The target is a CYTH domain-containing protein from the Parcubacteria group: MIEKLVRGSEFVGEVKLDDVYYDTPDFVLMKQDKYLRRRNGQFEFKVSTELVINAPIAHYRELTSDGEIREELGLGRGDFEQTVKKAGYKPMVPIKTLRKKYKEGDFNIDIDSADFGHDVAEVELMVEKEEEVQEAVGRIKQFAFSKGFGGKSEEGIRGKVIEYLYRKNHAVYEEIVESWKRLEAAHLRSN

The starting binder is a nanobody: QVQLQESGGGLVQAGGSLRLSCAASGSIFRFNLMGWYRQAPGKQRELVAHSFSNGGTDYADSVKGRFTISRDNAKNTVYLQMNSLKPEDTAVYYCNAYLFNPSLGFYDYWGQGTQVTVSS

In silico complex, binder last:
Amino acid sequence: MIEKLVRGSEFVGEVKLDDVYYDTPDFVLMKQDKYLRRRNGQFEFKVSTELVINAPIAHYRELTSDGEIREELGLGRGDFEQTVKKAGYKPMVPIKTLRKKYKEGDFNIDIDSADFGHDVAEVELMVEKEEEVQEAVGRIKQFAFSKGFGGKSEEGIRGKVIEYLYRKNHAVYEEIVESWKRLEAAHLRSN
Amino acid sequence: QVQLQESGGGLVQAGGSLRLSCAASGSIFRFNLMGWYRQAPGKQRELVAHSFSNGGTDYADSVKGRFTISRDNAKNTVYLQMNSLKPEDTAVYYCNAYLFNPSLGFYDYWGQGTQVTVSS
Repeated sequence: MIEKLVRGSEFVGEVKLDDVYYDTPDFVLMKQDKYLRRRNGQFEFKVSTELVINAPIAHYRELTSDGEIREELGLGRGDFEQTVKKAGYKPMVPIKTLRKKYKEGDFNIDIDSADFGHDVAEVELMVEKEEEVQEAVGRIKQFAFSKGFGGKSEEGIRGKVIEYLYRKNHAVYEEIVESWKRLEAAHLRSN
Repeated sequence: QVQLQESGGGLVQAGGSLRLSCAASGSIFRFNLMGWYRQAPGKQRELVAHSFSNGGTDYADSVKGRFTISRDNAKNTVYLQMNSLKPEDTAVYYCNAYLFNPSLGFYDYWGQGTQVTVSS
């Protein structure tokens, strides 16, 4: 199925991703569509510059330095991992991924095989200007369609973290989605 | 679960107009992309028009100037105004809604299609 997407694409390489997502036991970060991740030993923090549900396109700021993350989360000084844990963030979602990378023209294609049995494809098109982002989404859609994807409705393929929770902690998955629904409703009222 | 329901298809004489509607139900999330595709007998399904969530639009060359896509984000509904219809516009028209969000995942939804027939 996914092999159709990369038929004719150039294989670029393979990487292993060892991800652990940190959150409070109540998942306060993911309920706000925020993600604190330790990937191959390095912390990263994805934060929406606007609420994802209300934005016309999801806008994420990725913080990859300890200083930026410390400032954003209001963490104290000292050893970074210790300050993260002291603030109540614990390793909650561990995912190991084998990522196969492909290229076709301007498209970058990642085929992720997660250790809990979820395969996800990501198609990316690099753009130089913000106004090109919407056109790029349409081009990615047409690329997938030309490879035989689409044409009938199916249940969507969840991203790795959300699918992990869907399978491994469904009650938390439902709480997170319900939180997102409330955020979307609040933004519709303010528009 | 998300469902897309098309309406407004039918039989029309060349030069006439039709307006297609597609309502998405079962989702409270706004889609990144809503649009229309069409498929004539024996041909591959092709893009007709896209409406992006920021108000931008994109059209196939064969319909530019004749078709207008519009969108009501509050209702998750997309419309296609088709003017100056030609026999070559005869096809099944499919509504499509696309949600791509790194947090929510990849979701691609399609309607069951509505027939548009343009007689000469």

The nanobody's CDR3 pairs with the target strand around Ile157, CDR1 reaches target Trp180 and Lys181, and CDR2 and the framework cover the target helix bearing Lys141. Numbering is sequential along each chain, without an antibody scheme, and residues are the binder's unless marked as the target's. All structures and binding effects here are computed rather than measured. Each candidate is made from the parent, the best design so far.

## Candidate 1: positions 104 and 105

The modeled complex suggests that p.Leu104Ile + p.Gly105Asp loosens binding. In the parent's CDR3, Leu104 rests against target Trp180 and Gly105 skims target residues 157–159. A branched residue beside a new charge may suit this turn poorly, but no reliable pose emerges to confirm that.

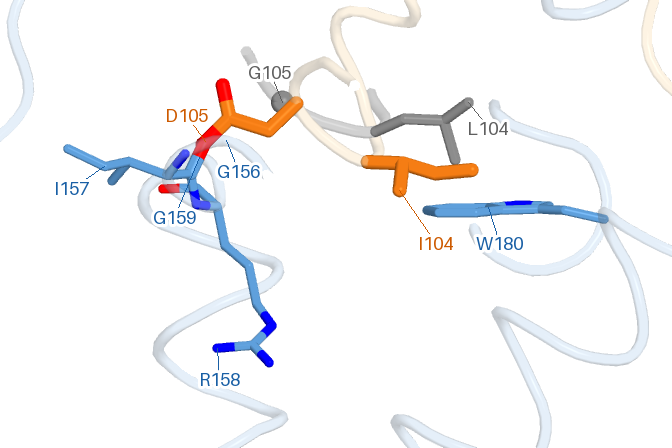
Edits p.Leu104Ile + p.Gly105Asp near target Ile157 and Trp180, with old side chains gray, new ones orange and target residues blue. Each close-up shows one of several predicted models, with close polar atoms joined by dashes; the text follows the consensus of the predictions, so the two can differ.

## Candidate 2: positions 32 and 33

What p.Asn32Tyr + p.Leu33Ile does to predicted binding is leave it about as is. In CDR1, Tyr32 finds no steady partner, and residue 33 trades target Lys141 for target Pro56. The pose shifts, with gains and losses that apparently cancel, and the parent stays.

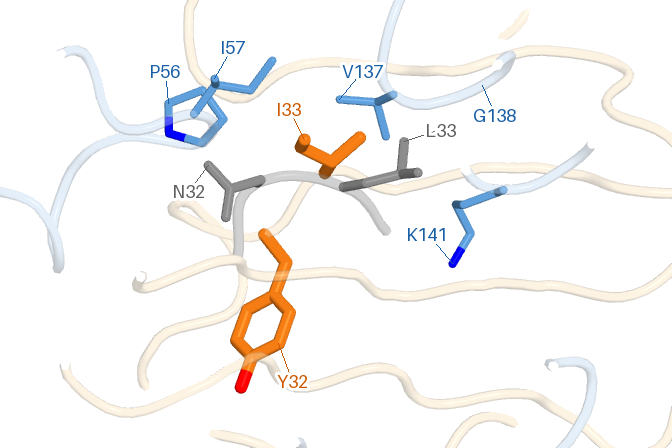
Edits p.Asn32Tyr + p.Leu33Ile near target Pro56, Val137 and Lys141.

## Candidate 3: positions 52 and 108

The computed affinity with p.Phe52Ser + p.Asp108Tyr trails the parent's. The edits remove a CDR2 ring lying against target Gln134 and Gly138, and a CDR3 salt bridge to target Lys141. Either loss could matter, and the variant cannot be placed with confidence.

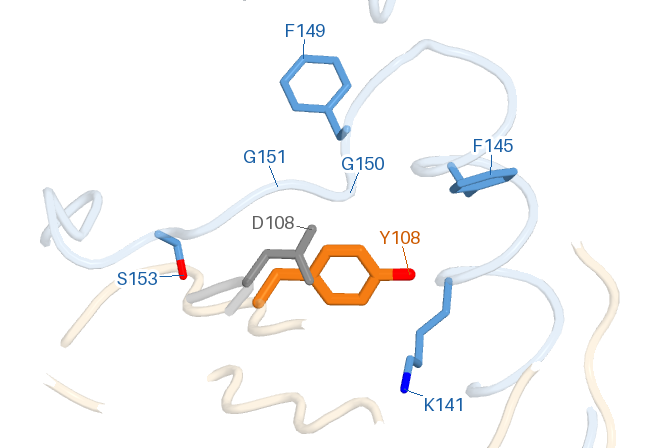
Edit p.Asp108Tyr near target Lys141, Phe145 and Phe149.

## Candidate 4: positions 106 and 109

Introducing p.Phe106Leu + p.Tyr109Asn into CDR3 lowers predicted affinity. The parent's Phe106 pairs its backbone with target Ile157, while Tyr109 grazes target Ser153 and Glu154. Leucine could make the same bond, and the new pose is uncertain, so the cause is unclear.

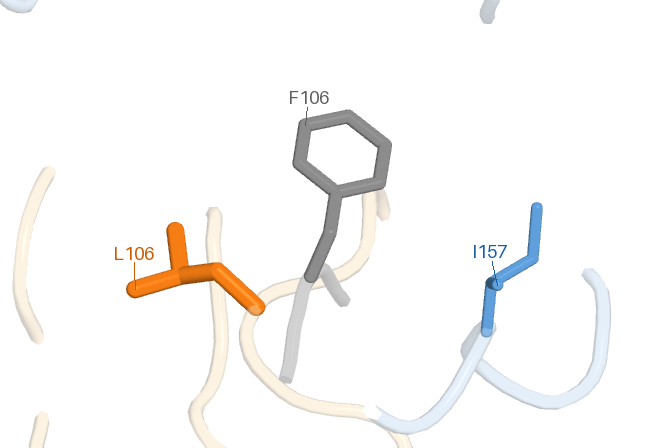
Edit p.Phe106Leu, laid onto the parent's pose, beside target Ile157.

## Candidate 5: position 101

Given p.Asn101Arg, the variant is expected to bind better than the parent. Asn101 in CDR3 only brushes target Val52 and Tyr60, whereas the longer, positive arginine forms a salt bridge with target Glu184. That probably drives the gain, helped by a new backbone bond from Leu104 to target Gly159. The edit carries forward.

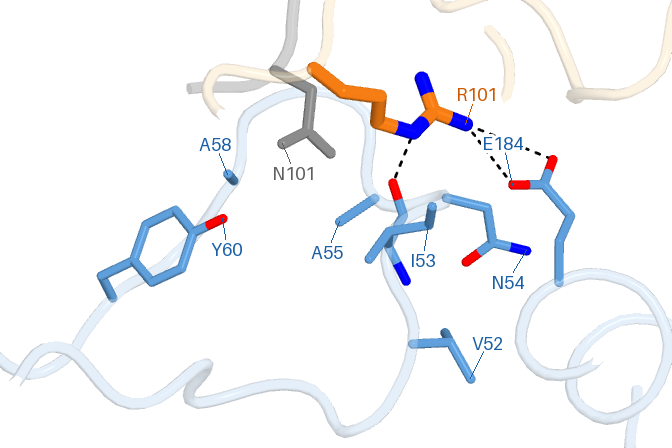
Edit p.Asn101Arg near target Val52, Tyr60 and Glu184.

## Candidate 6: position 28

Honestly, p.Ile28Gly looks like an improvement in the model. Ile28 in CDR1 leans on target Lys181, which glycine hardly reaches. The contacts don't explain the gain, though a freer backbone might. This becomes the parent.

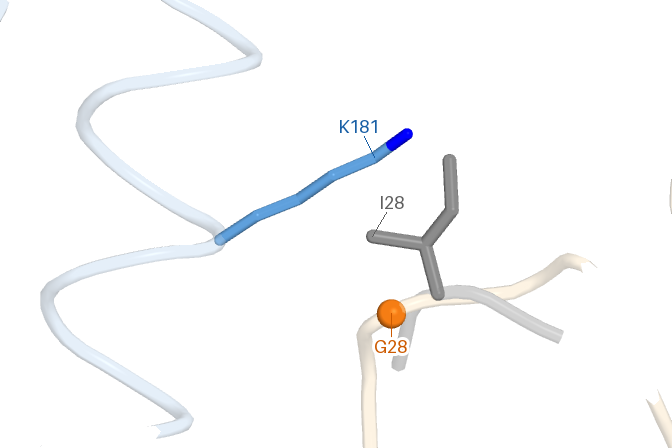
Edit p.Ile28Gly beside target Lys181.

## Candidate 7: positions 106 and 107

The modeled complex suggests that p.Phe106Met + p.Tyr107Phe tightens binding. Met106 preserves CDR3's pairing with target Ile157, and Phe107, lacking the hydroxyl, meets target Arg158 as well as target Gly156. The pair may fit the strand more snugly, and both are kept.

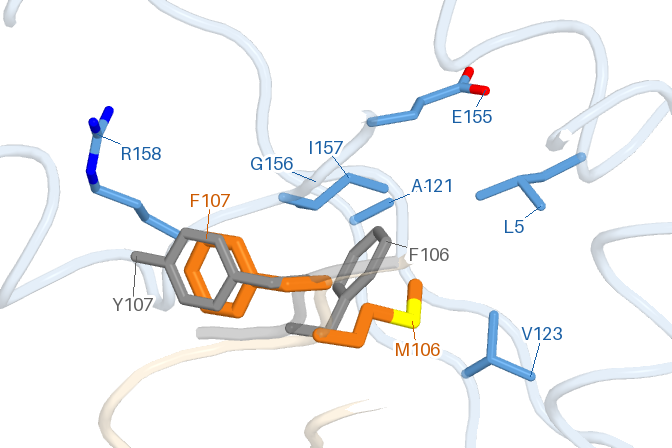
Edits p.Phe106Met + p.Tyr107Phe along target Gly156, Ile157 and Arg158.

## Candidate 8: positions 98 and 102

What p.Tyr98Phe + p.Pro102Glu does to predicted binding is strengthen it. Phe98 retains the contacts with target Val137 and Lys141. Glu102, like the proline, touches target Tyr60, but adds a salt bridge to target Lys46. That charge pair is a plausible cause, though untested alone, and both CDR3 edits carry forward.

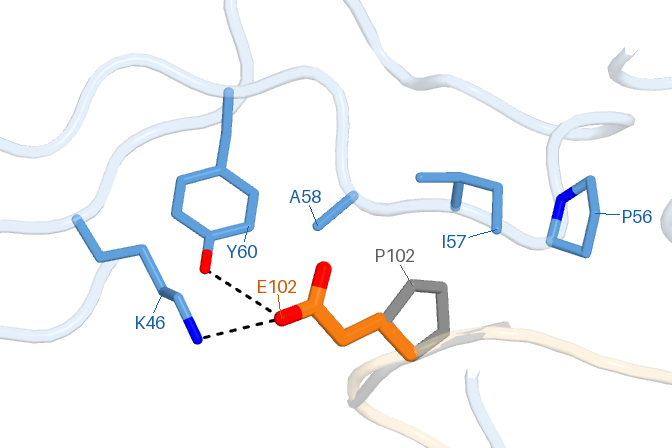
Edit p.Pro102Glu near target Lys46, Ala58 and Tyr60.

## Candidate 9: positions 32 and 100

The computed affinity with p.Asn32Asp + p.Phe100Leu exceeds the parent's. In CDR1, residue 32 eases away from target Val137. In CDR3, Leu100 takes up that valine while keeping the ring's contact with target Ile140. Leucine may fit this aliphatic patch better, though the edits cannot be separated. Both join the parent.

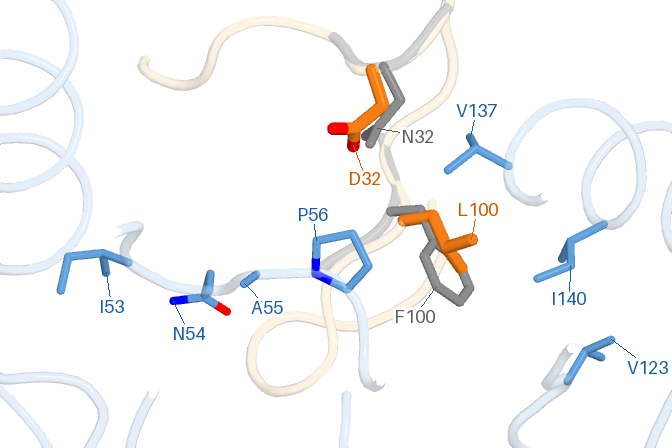
Edits p.Asn32Asp + p.Phe100Leu near target Val137 and Ile140.

## Candidate 10: position 105

Introducing p.Gly105Ile sharply lowers predicted affinity. Where glycine just skims the strand, isoleucine presses against target Arg158 and Ile162. The pose shifts, separating Phe29 from target Val177 and Leu100 from target Val137. This part of CDR3 seems to accept bulk only at the expense of contacts elsewhere.

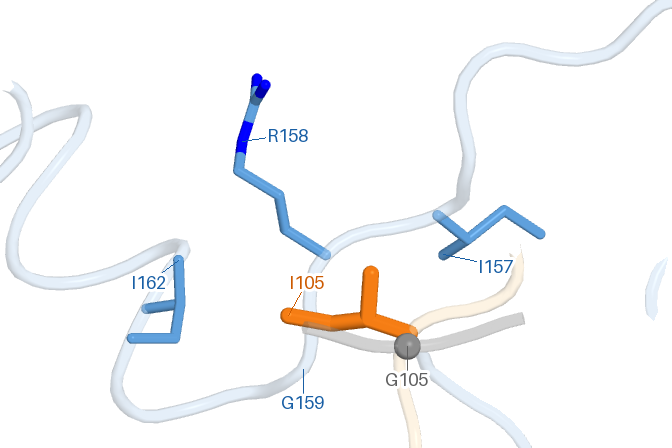
Edit p.Gly105Ile near target Arg158, Gly159 and Ile162.

## Candidate 11: positions 54 and 104

Given p.Asn54Gly + p.Leu104Phe, binding is expected to roughly equal the parent's. In CDR2, residue 54 swaps packing against target Gln134 for a backbone hydrogen bond. Phe104 keeps target Trp180 and adds target Val177, but loses a backbone bond to target Asn54. The trades seem even, and neither edit is kept.

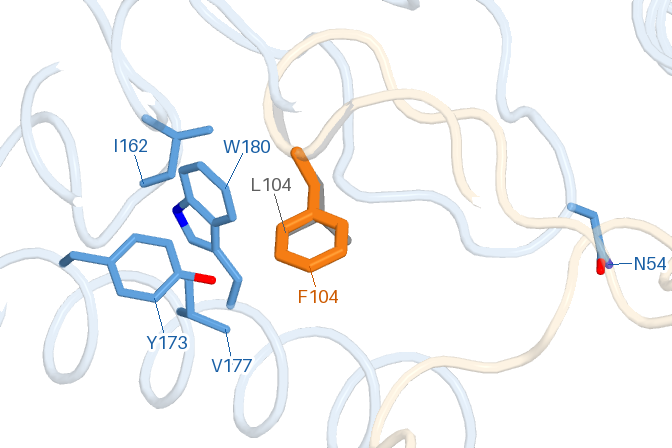
Edit p.Leu104Phe near target Asn54, Val177 and Trp180.

## Candidate 12: positions 27 and 104

In the model, p.Ser27Gly + p.Leu104Tyr looks like a wash. Gly27 in CDR1 turns a glancing contact with target Lys181 into a backbone hydrogen bond. Tyr104 makes the same trade as phenylalanine, suggesting that a ring fits here without helping. The parent stands.

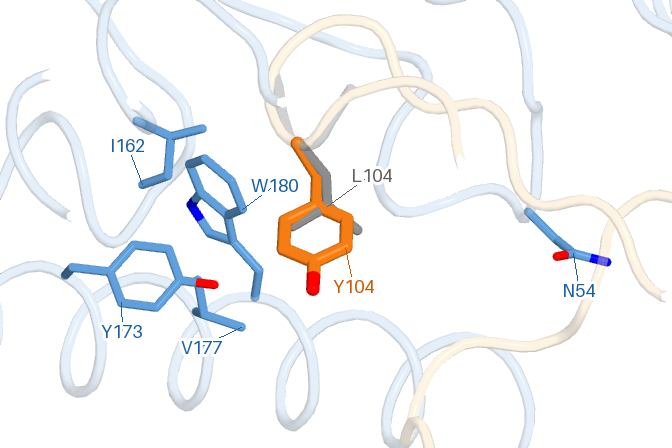
Edit p.Leu104Tyr near target Asn54, Val177 and Trp180.

## Candidate 13: positions 28 and 103

The modeled complex suggests that p.Gly28Leu + p.Ser103Ala leaves binding about unchanged. Leu28 restores packing against target Lys181, while Ala103 gives up the serine's hydrogen bonds to target Asp33, Tyr35 and Tyr60. Either those CDR3 bonds add little or the edits offset each other. Neither is kept.

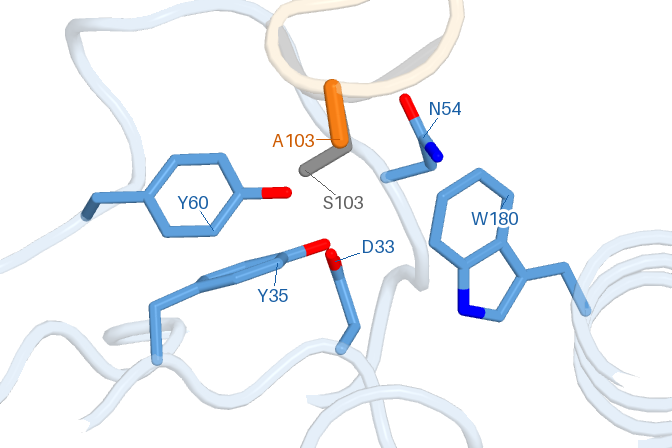
Edit p.Ser103Ala near target Asp33, Tyr35 and Tyr60.

## Candidate 14: positions 106 and 108

What p.Met106Ile + p.Asp108Tyr does to predicted binding is weaken it greatly. Both backbones stay paired with the strand, but the shorter, branched Ile106 loses target Ala144. Tyr108 replaces the salt bridge to target Lys141 with packing and a bond to that lysine's backbone. Lost reach and lost charge may both contribute.

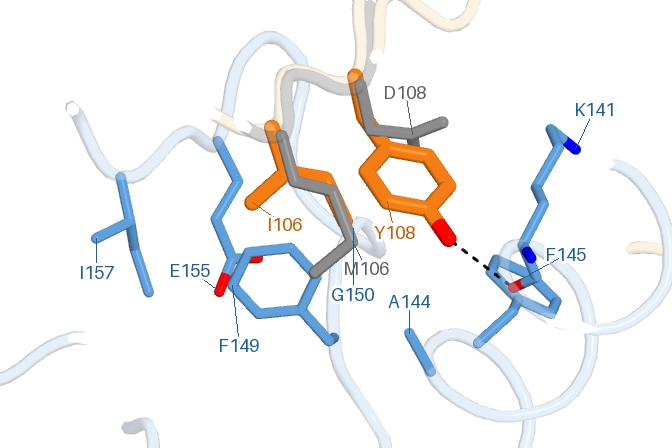
Edits p.Met106Ile + p.Asp108Tyr near target Lys141, Ala144 and Phe149.

## Candidate 15: positions 32 and 108

The computed affinity with p.Asp32Asn + p.Asp108Tyr trails the parent's. Asn32 regains target Val137, and Tyr108 spreads onto target Ala144 and Phe145, again without the salt bridge. Every candidate with Tyr108 fares worse, which suggests that charge matters more than extra packing here, although that edit never appears alone.

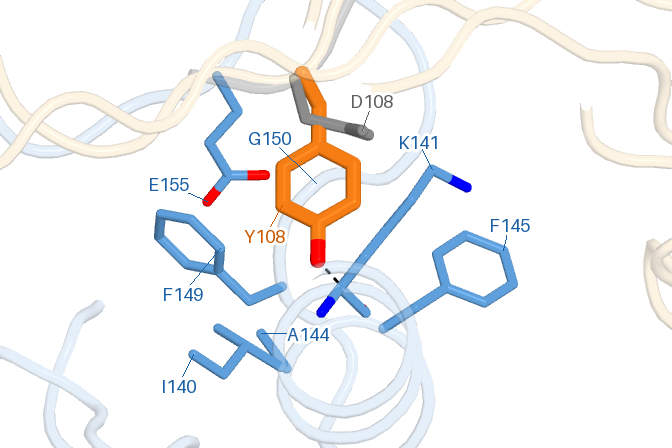
Edit p.Asp108Tyr near target Lys141, Ala144 and Phe145.

## Candidate 16: position 107

Introducing p.Phe107Trp leaves predicted affinity essentially unchanged. The larger ring keeps target Gly156 and Arg158 and extends to target Glu154. However, Leu104 loses its backbone bond to target Gly159 and framework Trp110 loses some packing, perhaps cancelling the gain. Phenylalanine stays.

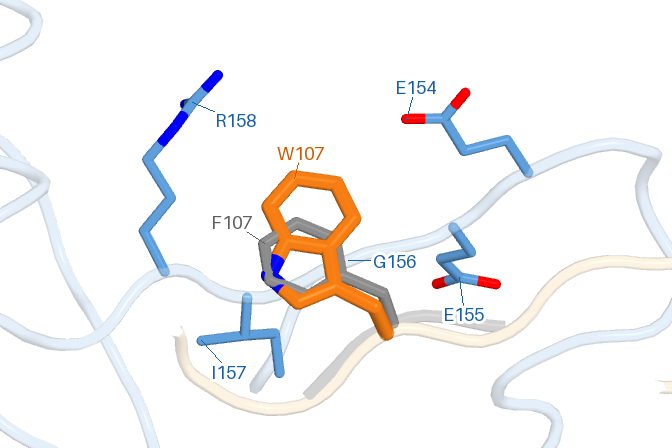
Edit p.Phe107Trp along target Glu154, Gly156 and Arg158.

## Candidate 17: position 53

Given p.Ser53Gln, the variant is expected to bind about as well as the parent. A faint CDR2 contact with target Gln134 becomes a backbone hydrogen bond, so the longer side chain seems to add little itself. The edit is not kept.

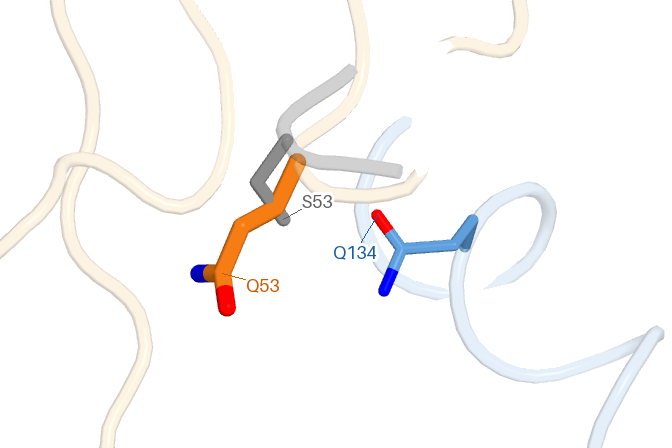
Edit p.Ser53Gln beside target Gln134.

## The final design

The best design is candidate 9, predicted to bind far better than the start, in a confidently modeled pose. It carries p.Ile28Gly + p.Asn32Asp + p.Tyr98Phe + p.Phe100Leu + p.Asn101Arg + p.Pro102Glu + p.Phe106Met + p.Tyr107Phe.

Its sequence is: QVQLQESGGGLVQAGGSLRLSCAASGSGFRFDLMGWYRQAPGKQRELVAHSFSNGGTDYADSVKGRFTISRDNAKNTVYLQMNSLKPEDTAVYYCNAFLLRESLGMFDYWGQGTQVTVSS

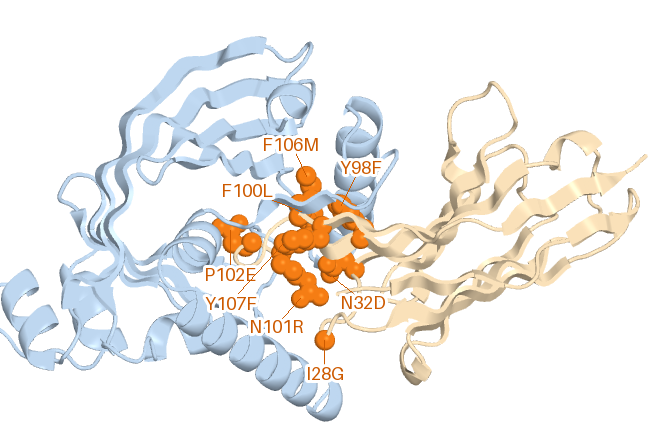
The final complex, with the target pale blue, the binder pale orange and side chains that differ from the start as orange spheres.

## What this target wants

The predictions favor an interface carried by CDR3, with charges complementing the target's: Arg101 for target Glu184, Glu102 for target Lys46 and Asp108 for target Lys141. Of these, only the arginine is tested alone.

Around them, the models favor nonpolar side chains: Phe98 and Leu100 against target Val137, flexible Met106 reaching target Ala144 and Phe149, leucine or a ring at 104 against target Trp180, and an aromatic at 107. The backbones of residues 104, 106 and 108 pair with target residues 155–159. Outside CDR3, Phe29, Tyr37, Phe52 and Trp110 supply aromatic packing, and glycine is preferred to isoleucine at 28.

The predictions argue against bulk at Gly105 and, less directly, against trading Asp108's charge for a ring. Added contacts alone are a poor guide, since larger side chains here often gain one partner while the binder loses another.